Engineer: The target is a GNAT family acetyltransferase from Bacillota. The site spans its N-terminal strand and a neighbouring helix.

Target sequence: MQILLGTVTENDYAIIAHLKNKKDSEGLFEGEYYEDSLRRLRRIPNYNPDFEMIARTDEDEIVGHILLMEEMIINGEDLQRPLMIKSLSVKEDYREYGIGKALVEAVESRAKEAGYNEIIVEGEPEYFRSLGFVPLSNYSVEVPDDEDIDQFSIFLLWDSLDACPQGKLVLENI

Starting minibinder: LAELMAAARAILRARNGLLAAPEDHEADIDGVIVAFRIEPDPSRGPNPFRVTYERDGLRIAVDILLKLEPR

Backbone model:
């Protein structure tokens, strides 16, 4: 199977919104809710389209999506600026081919070359452990009061960092 | 993947961002020779070139960010 990973364009937005449309919405229009959330993230000043990628098949069907956004870890006067996975979706029929792994590896490569040190994600801790992420609780990082640290995972982009992740994680709304 | 993308960017820069036809290349990444192809990206995306390689039985093509800069 050949999979094309590409940087998102505006023509892709509506199709991306429908990737998450099956189970989580009881009485809500899931596609519209997810689409509104992505649209809001794209308007935030720290949005960078280089960190929004899609996966498509040879038949030009979009089957996967990933979005990373820059966040902050503040420790006194020290500032660390991790990337955070805000969206990772793969169509159910395509989840057995390693497309999610390919998307994560592609953005990890971009993050390394852009000079980032770490990627953080909330949710699916067993899945992200299988991709080499570790619990964020291994580090002295505080999450916002309304979040559960046990839902967060982190990937260090370099084998040796001078400074471990440390401080309070500050999230953008959403 | 980062080393492969760095090799692809280096080749494109040596050609002043001009590629007349697809090119097949190899890179020595940590003692392992990795085959890849650089070609114009026919998709409607913002980046004019892509690299194709194999990973875990999957043939992957990824667009190349020539202007990605460290923060």
């Amino acid at each position: 199977m050949q999979i094309l990973l590409g940087t998102v364009t505006e023509n892709d937005y509506a199709i991306i919104a429908h990737l998450k449309n099956k189970k989580d919405s009881e009485g809500l229009f899931e596609g519209e809710y997810y689409e509104d959330s992505l649209r809001r993230l794209r308007r935030i000043p720290n949005y960078n389209p280089d960190f929004e990628m899609i996966a498509r098949t040879d038949e030009d069907e979009i089957v996967g999506h990933i979005l990373l956004m820059e966040e902050m870890i503040i420790n006194g006067e020290d500032l660390q600026r991790p990337l955070m996975i805000k969206s990772l979706s793969v169509k159910e029929d395509y989840r057995e081919y390693g497309i999610g792994k390919a998307l994560v590896e592609a953005v990890e490569s971009r993050a390394k070359e852009a000079g980032y040190n770490e990627i953080i994600v909330e949710g699916e801790p067993e899945y992200f452990r299988s991709l080499g992420f570790v619990p964020l609780s291994n580090y002295s990082v505080e999450v916002p009061d309304d979040e559960d640290i046990d839902q967060f995972s982190i990937f260090l982009l370099w084998d040796s960092l001078d400074a471990c992740p440390q401080g309070k994680l500050v999230l953008e709304n959403i | 993947l980062a080393e492969l993308m760095a090799a692809a960017r280096a080749i494109l820069r040596a050609r002043n961002g001009l590629l007349a036809a697809p090119e097949d290349h190899e890179a020595d990444i940590d003692g392992v020779i990795v085959a890849f192809r650089i070609e114009p990206d026919p998709s409607r995306g913002p980046n004019p070139f892509r690299v194709t390689y194999e990973r875990d039985g999957l043939r992957i093509a990824v667009d190349i960010l020539l202007k990605l800069e460290p923060r």

How do they fit together?

Analyst: All structures and binding outcomes here come from computed models of the complex, not from measurements. The binder's fourth strand pairs with the target strand through backbone hydrogen bonds, from binder R59, A61 and D63 to target M1, I3 and L5. The binder's first helix, third strand and both ends reach the target helix, around K101 to E113.

Engineer: What does the first trial, L68M+E69V, do?

Analyst: It ranks about level with the start, which remains the working design. In the binder's C-terminal loop, methionine rests against target R110, E113 and A114 just as leucine does. Position 69 only grazes target A114, whether charged or hydrophobic.

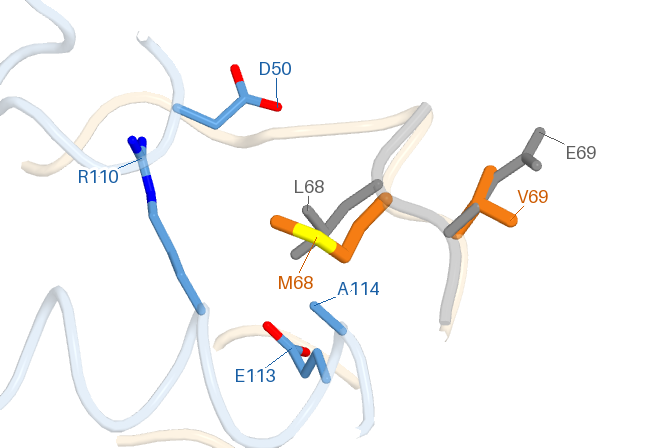
L68M+E69V beside target D50, R110, E113 and A114, with old side chains gray, new ones orange and target residues blue. The close-ups each come from a single predicted structure, whose polar contacts are dashed; the text follows the consensus of the predictions, so the two can differ.

Engineer: And L1F+E69N?

Analyst: Computed binding goes down. At the binder's N-terminus, leucine lies against target A106 and S109, whereas the bulkier phenylalanine only brushes E105. Binder N69 has no lasting contact. The first helix gains contacts with target S109 and E113, but binder D56 loses its salt bridge to target K101. The lost packing and charge pairing may outweigh the gains.

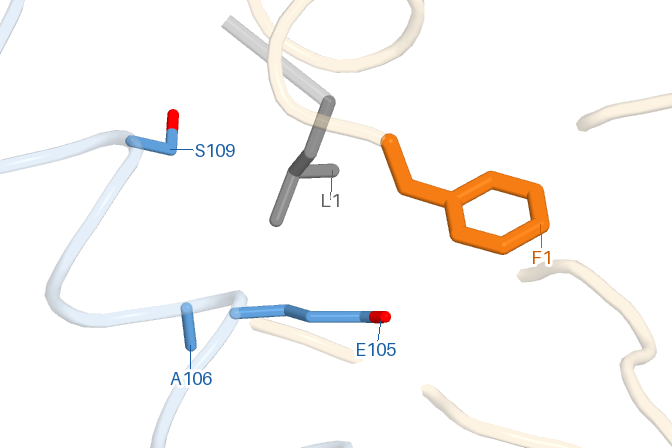
L1F with target E105, A106 and S109.

Engineer: How does L4F+D63E fare?

Analyst: It ranks higher and becomes the working design. Position 4, in the first helix, has no steady target contact before or after. Binder E63 keeps aspartate's hydrogen bonds to target L5 and T7 and its salt bridge to R110. The pose shifts: binder M5 replaces L1 against target A106 and S109, and binder R9 trades a salt bridge with target E113 for a hydrogen bond to S109. The longer acid may permit this shift, but neither mutation is tested alone.

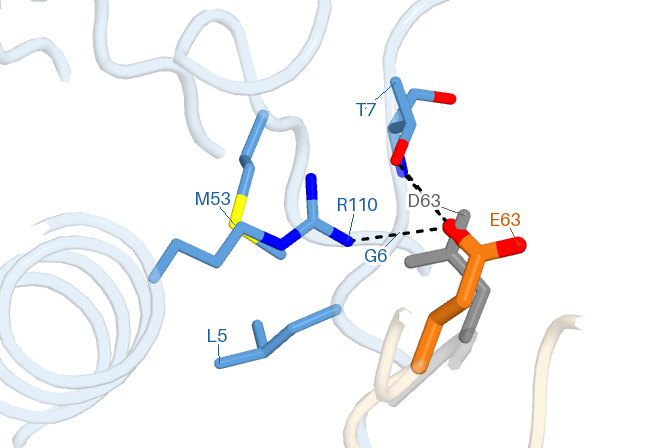
D63E with target L5, G6, T7, M53 and R110.

Engineer: What about V62I+L65Q?

Analyst: This is expected to be a weaker binder. On the fourth strand, isoleucine keeps valine's contact with target L5, but glutamine gives up leucine's packing against target D50 and R110. Binder E63 also loses its salt bridge to R110 and a hydrogen bond to T7. Leucine's nonpolar surface may help position the target arginine.

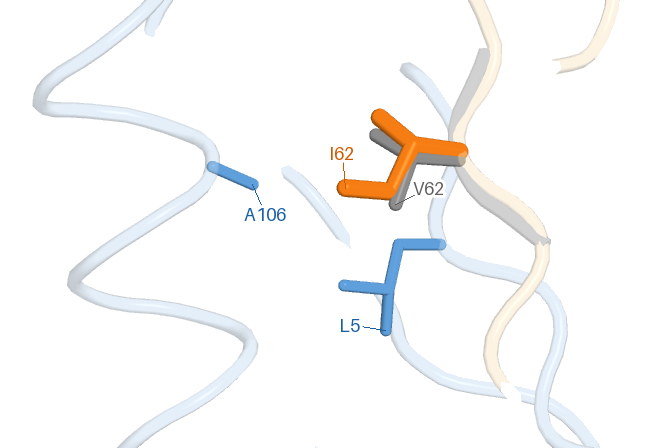
V62I with target L5 and A106.

Engineer: And V62F+L65V, at the same positions?

Analyst: It ranks far lower. The binder has no reliable placement, so new contacts cannot be read. A ring may crowd the spot where valine meets target L5, and a shorter residue at 65 may not reach target D50 and R110.

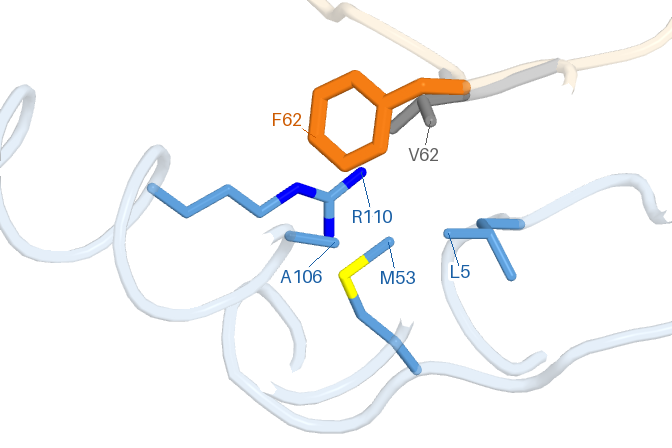
V62F with target L5, M53, A106 and R110.

Engineer: What happens with V62Y+E63L?

Analyst: Computed binding drops sharply, leaving no trustworthy pose. Leucine cannot reproduce glutamate's side-chain bonds to target T7 and R110, and tyrosine again puts a large ring where valine meets target L5. Either could disrupt the strand pairing.

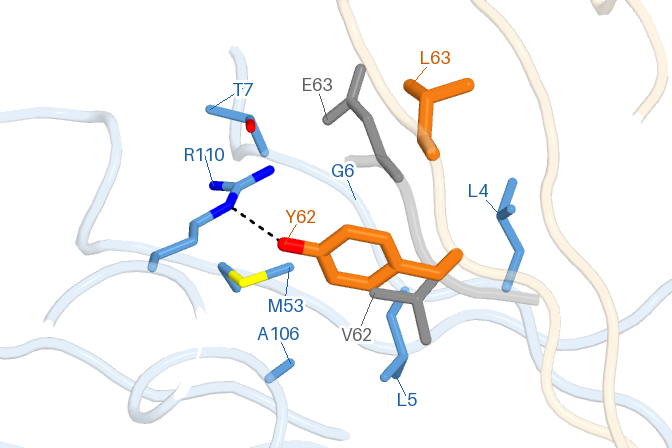
V62Y+E63L with target L4, L5, G6, T7, M53, A106 and R110.

Engineer: How about Y53F+R55Q?

Analyst: The pair ranks lower. On the binder's third strand, R55 forms a salt bridge with target E105, hydrogen-bonds to the G98 backbone and lies against K101. Glutamine offers only a hydrogen bond to E105, while position 53 loses its light touch on target A102 and E105. Arginine's reach and charge may be worth having even beside the positive K101.

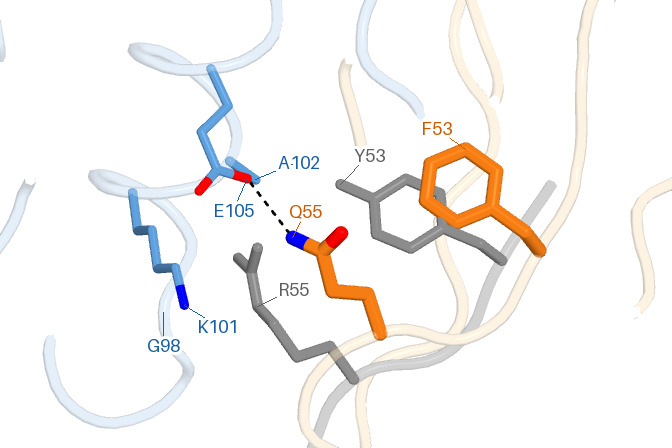
Y53F+R55Q with target G98, K101, A102 and E105.

Engineer: What does L1M+A6D give?

Analyst: Computed binding goes up, and both mutations carry forward. In the first helix, alanine makes no steady contact, but aspartate hydrogen-bonds to target S109 and forms a salt bridge with K112. Binder L1, which now lies against target E105 and F155, becomes a methionine that merely skims E105. The new charge pair is a plausible cause, though the trial doesn't isolate it, and binder L65 and K67 lose contact with target D50.

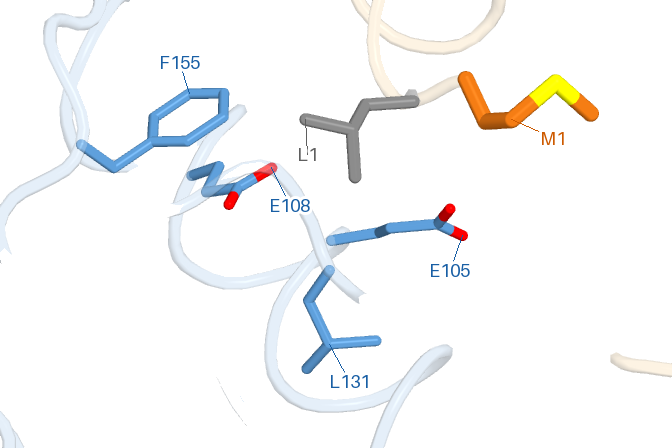
L1M with target E105, E108, L131 and F155.

Engineer: And Y53L+L65Y?

Analyst: A weaker binder is expected. Tyrosine at 65 keeps the contact with target R110 and adds T7, while leucine at 53 loses the faint contact with target A102 and E105. Binder M5, L58 and I60 also come away from target E105, Y97 and A102, respectively. The added contact may come at the cost of a looser fit along the target helix.

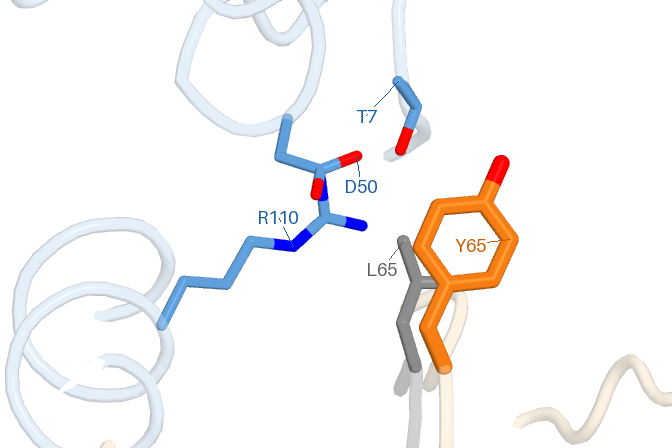
L65Y with target T7, D50 and R110.

Engineer: Where does L58Y+E63Y land?

Analyst: It ranks far below the working design, with no dependable pose. Both positions lie on the pairing strand, where binder L58 nestles against target M1, I3 and Y97, and binder E63 bonds to target T7 and R110. Added bulk, the lost acid or both could be responsible.

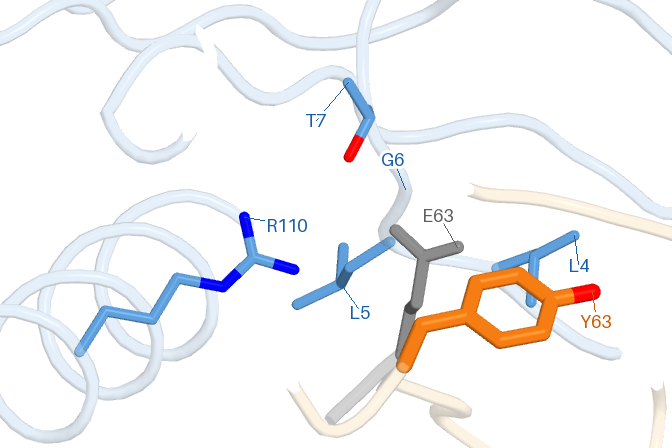
E63Y with target L4, L5, G6, T7 and R110.

Engineer: What about G45R+P48V?

Analyst: This ranks higher and becomes the working design. Neither position 45, in a loop, nor 48, on the third strand, holds a target contact before or after. Elsewhere, binder R50 meets target L4, binder R55 regains its bond to the target G98 backbone, and binder L65 returns to target D50. Replacing glycine and proline changes backbone preferences, so the effect may be indirect.

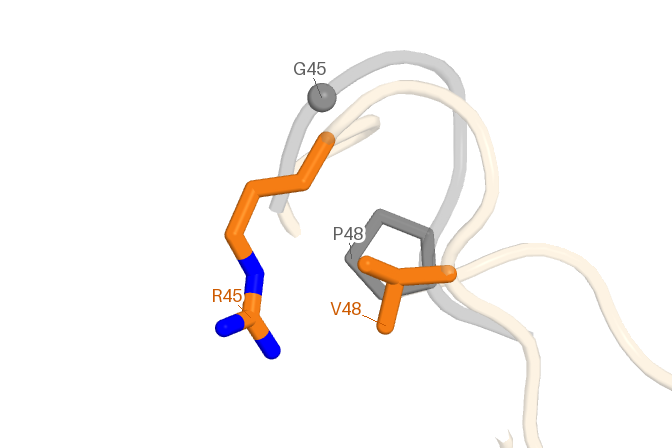
G45R+P48V, with no target residue near enough to draw.

Engineer: How does L66V+K67R compare?

Analyst: Computed binding is about unchanged, so neither mutation is kept. Position 66, ending the fourth strand, grazes target E113 either way. Loop residue 67 stops packing against E113 but keeps its backbone hydrogen bond, which needs no particular side chain. Binder E63 loses its salt bridge to target R110 and a hydrogen bond to T7, so those bonds alone do not appear to decide the ranking.

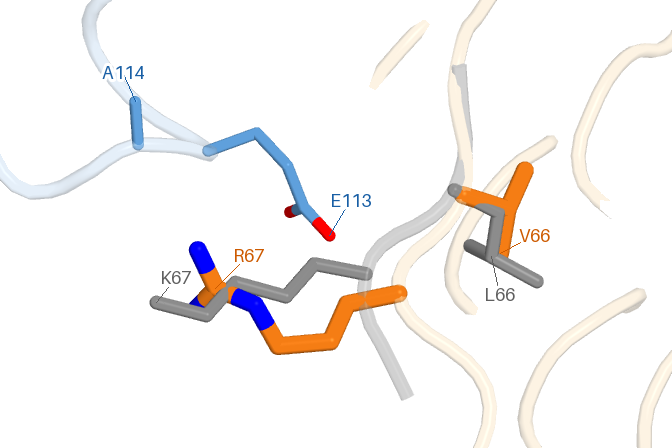
L66V+K67R with target E113 and A114.

Engineer: And M5L+K67R?

Analyst: It ranks about the same, and the working design stands. In the first helix, methionine spans target E105, A106 and S109, while the shorter, branched leucine reaches only S109. Binder R67 preserves lysine's contacts with target E113. The reduced packing seems tolerable.

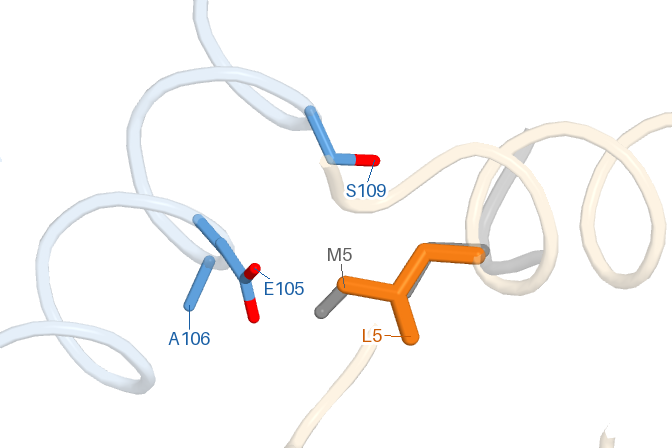
M5L with target E105, A106 and S109.

Engineer: What comes of A2P+E63K?

Analyst: Computed binding falls. Lysine keeps the backbone hydrogen bonds to target L5 and R110 but loses the bonds to T7 and the salt bridge to R110. A positive side chain probably suits that arginine's surroundings poorly. Proline may contribute too, since it only brushes target E105 and E108 from the N-terminal loop, where alanine sits against E105.

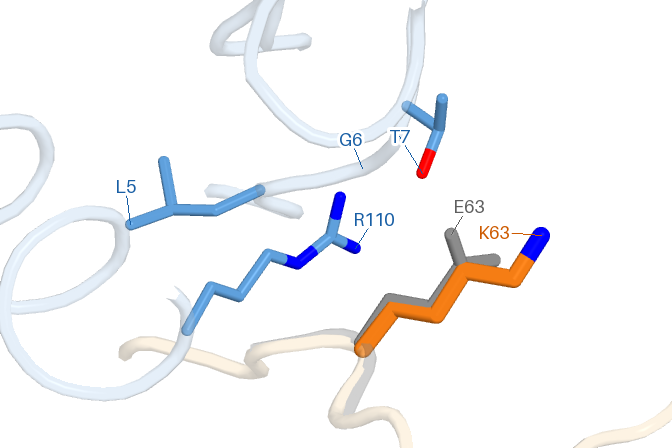
E63K with target L5, G6, T7 and R110.

Engineer: How about A2T+R9Y?

Analyst: The ranking holds about steady, and neither is adopted. Threonine keeps alanine's contact with target E105. In the first helix, tyrosine still lies against target S109 and E113, losing arginine's hydrogen bonds to S109 but also removing a positive charge near target R110. Those effects may cancel.

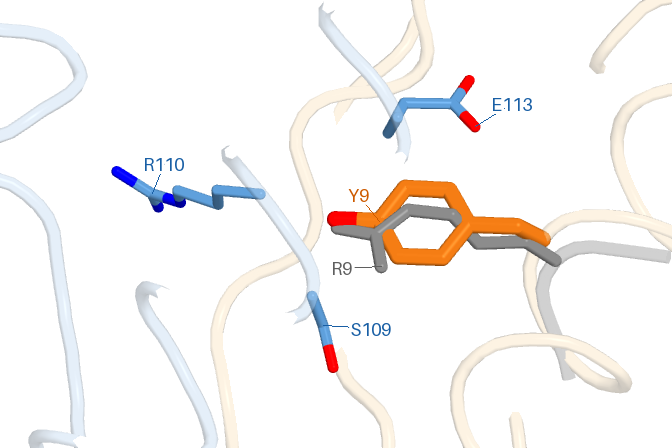
R9Y with target S109, R110 and E113.

Engineer: And R50M+A61M?

Analyst: It is expected to bind about equally well, so the working design stays. Methionine at 61 keeps the backbone pairing with target I3 and L5 and adds packing against L4. On the third strand, methionine at 50 only skims that same leucine, which arginine rests against. One contact seems to substitute for the other.

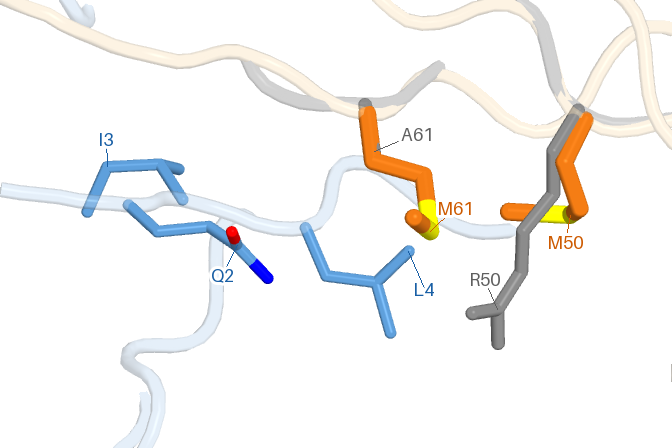
R50M+A61M with target Q2, I3 and L4.

Engineer: Which design is best overall?

Analyst: The one carrying L1M+L4F+A6D+G45R+P48V+D63E, which ranks far higher than the start and has a confidently predicted interface.

Final sequence: MAEFMDAARAILRARNGLLAAPEDHEADIDGVIVAFRIEPDPSRRPNVFRVTYERDGLRIAVEILLKLEPR

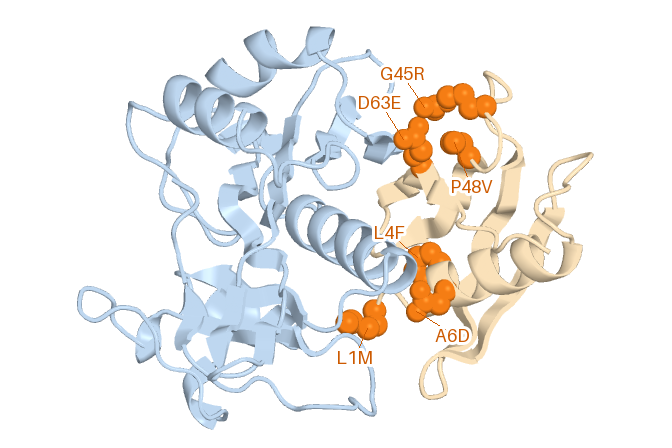
The whole final complex, with the target pale blue, the binder pale orange and side chains that differ from the start as orange spheres.

Engineer: What does this target want from a binder?

Analyst: The predictions favor a strand that pairs with target M1, I3 and L5 through the backbone of binder positions 59, 61 and 63. Along it they favor aliphatic side chains, L58, I60, V62 and L65, and an acid at 63 facing target T7 and R110. Against the target helix they favor complementary charges: binder D6 with target K112, binder R13 with target E113, and binder R55 with target E105. Binder positions 5 and 9 pack around target S109 and tolerate some variation, as do 66 to 68 near target E113.

Since the mutations come in pairs, the warnings are inferences. The predictions most disfavor designs with aromatic rings at binder 58, 62 or 63. They also argue against removing the acid at 63 or replacing Y53, R55 or L65. Away from the contacts, they favor binder R45 and V48 together, possibly for how they support the binding strand.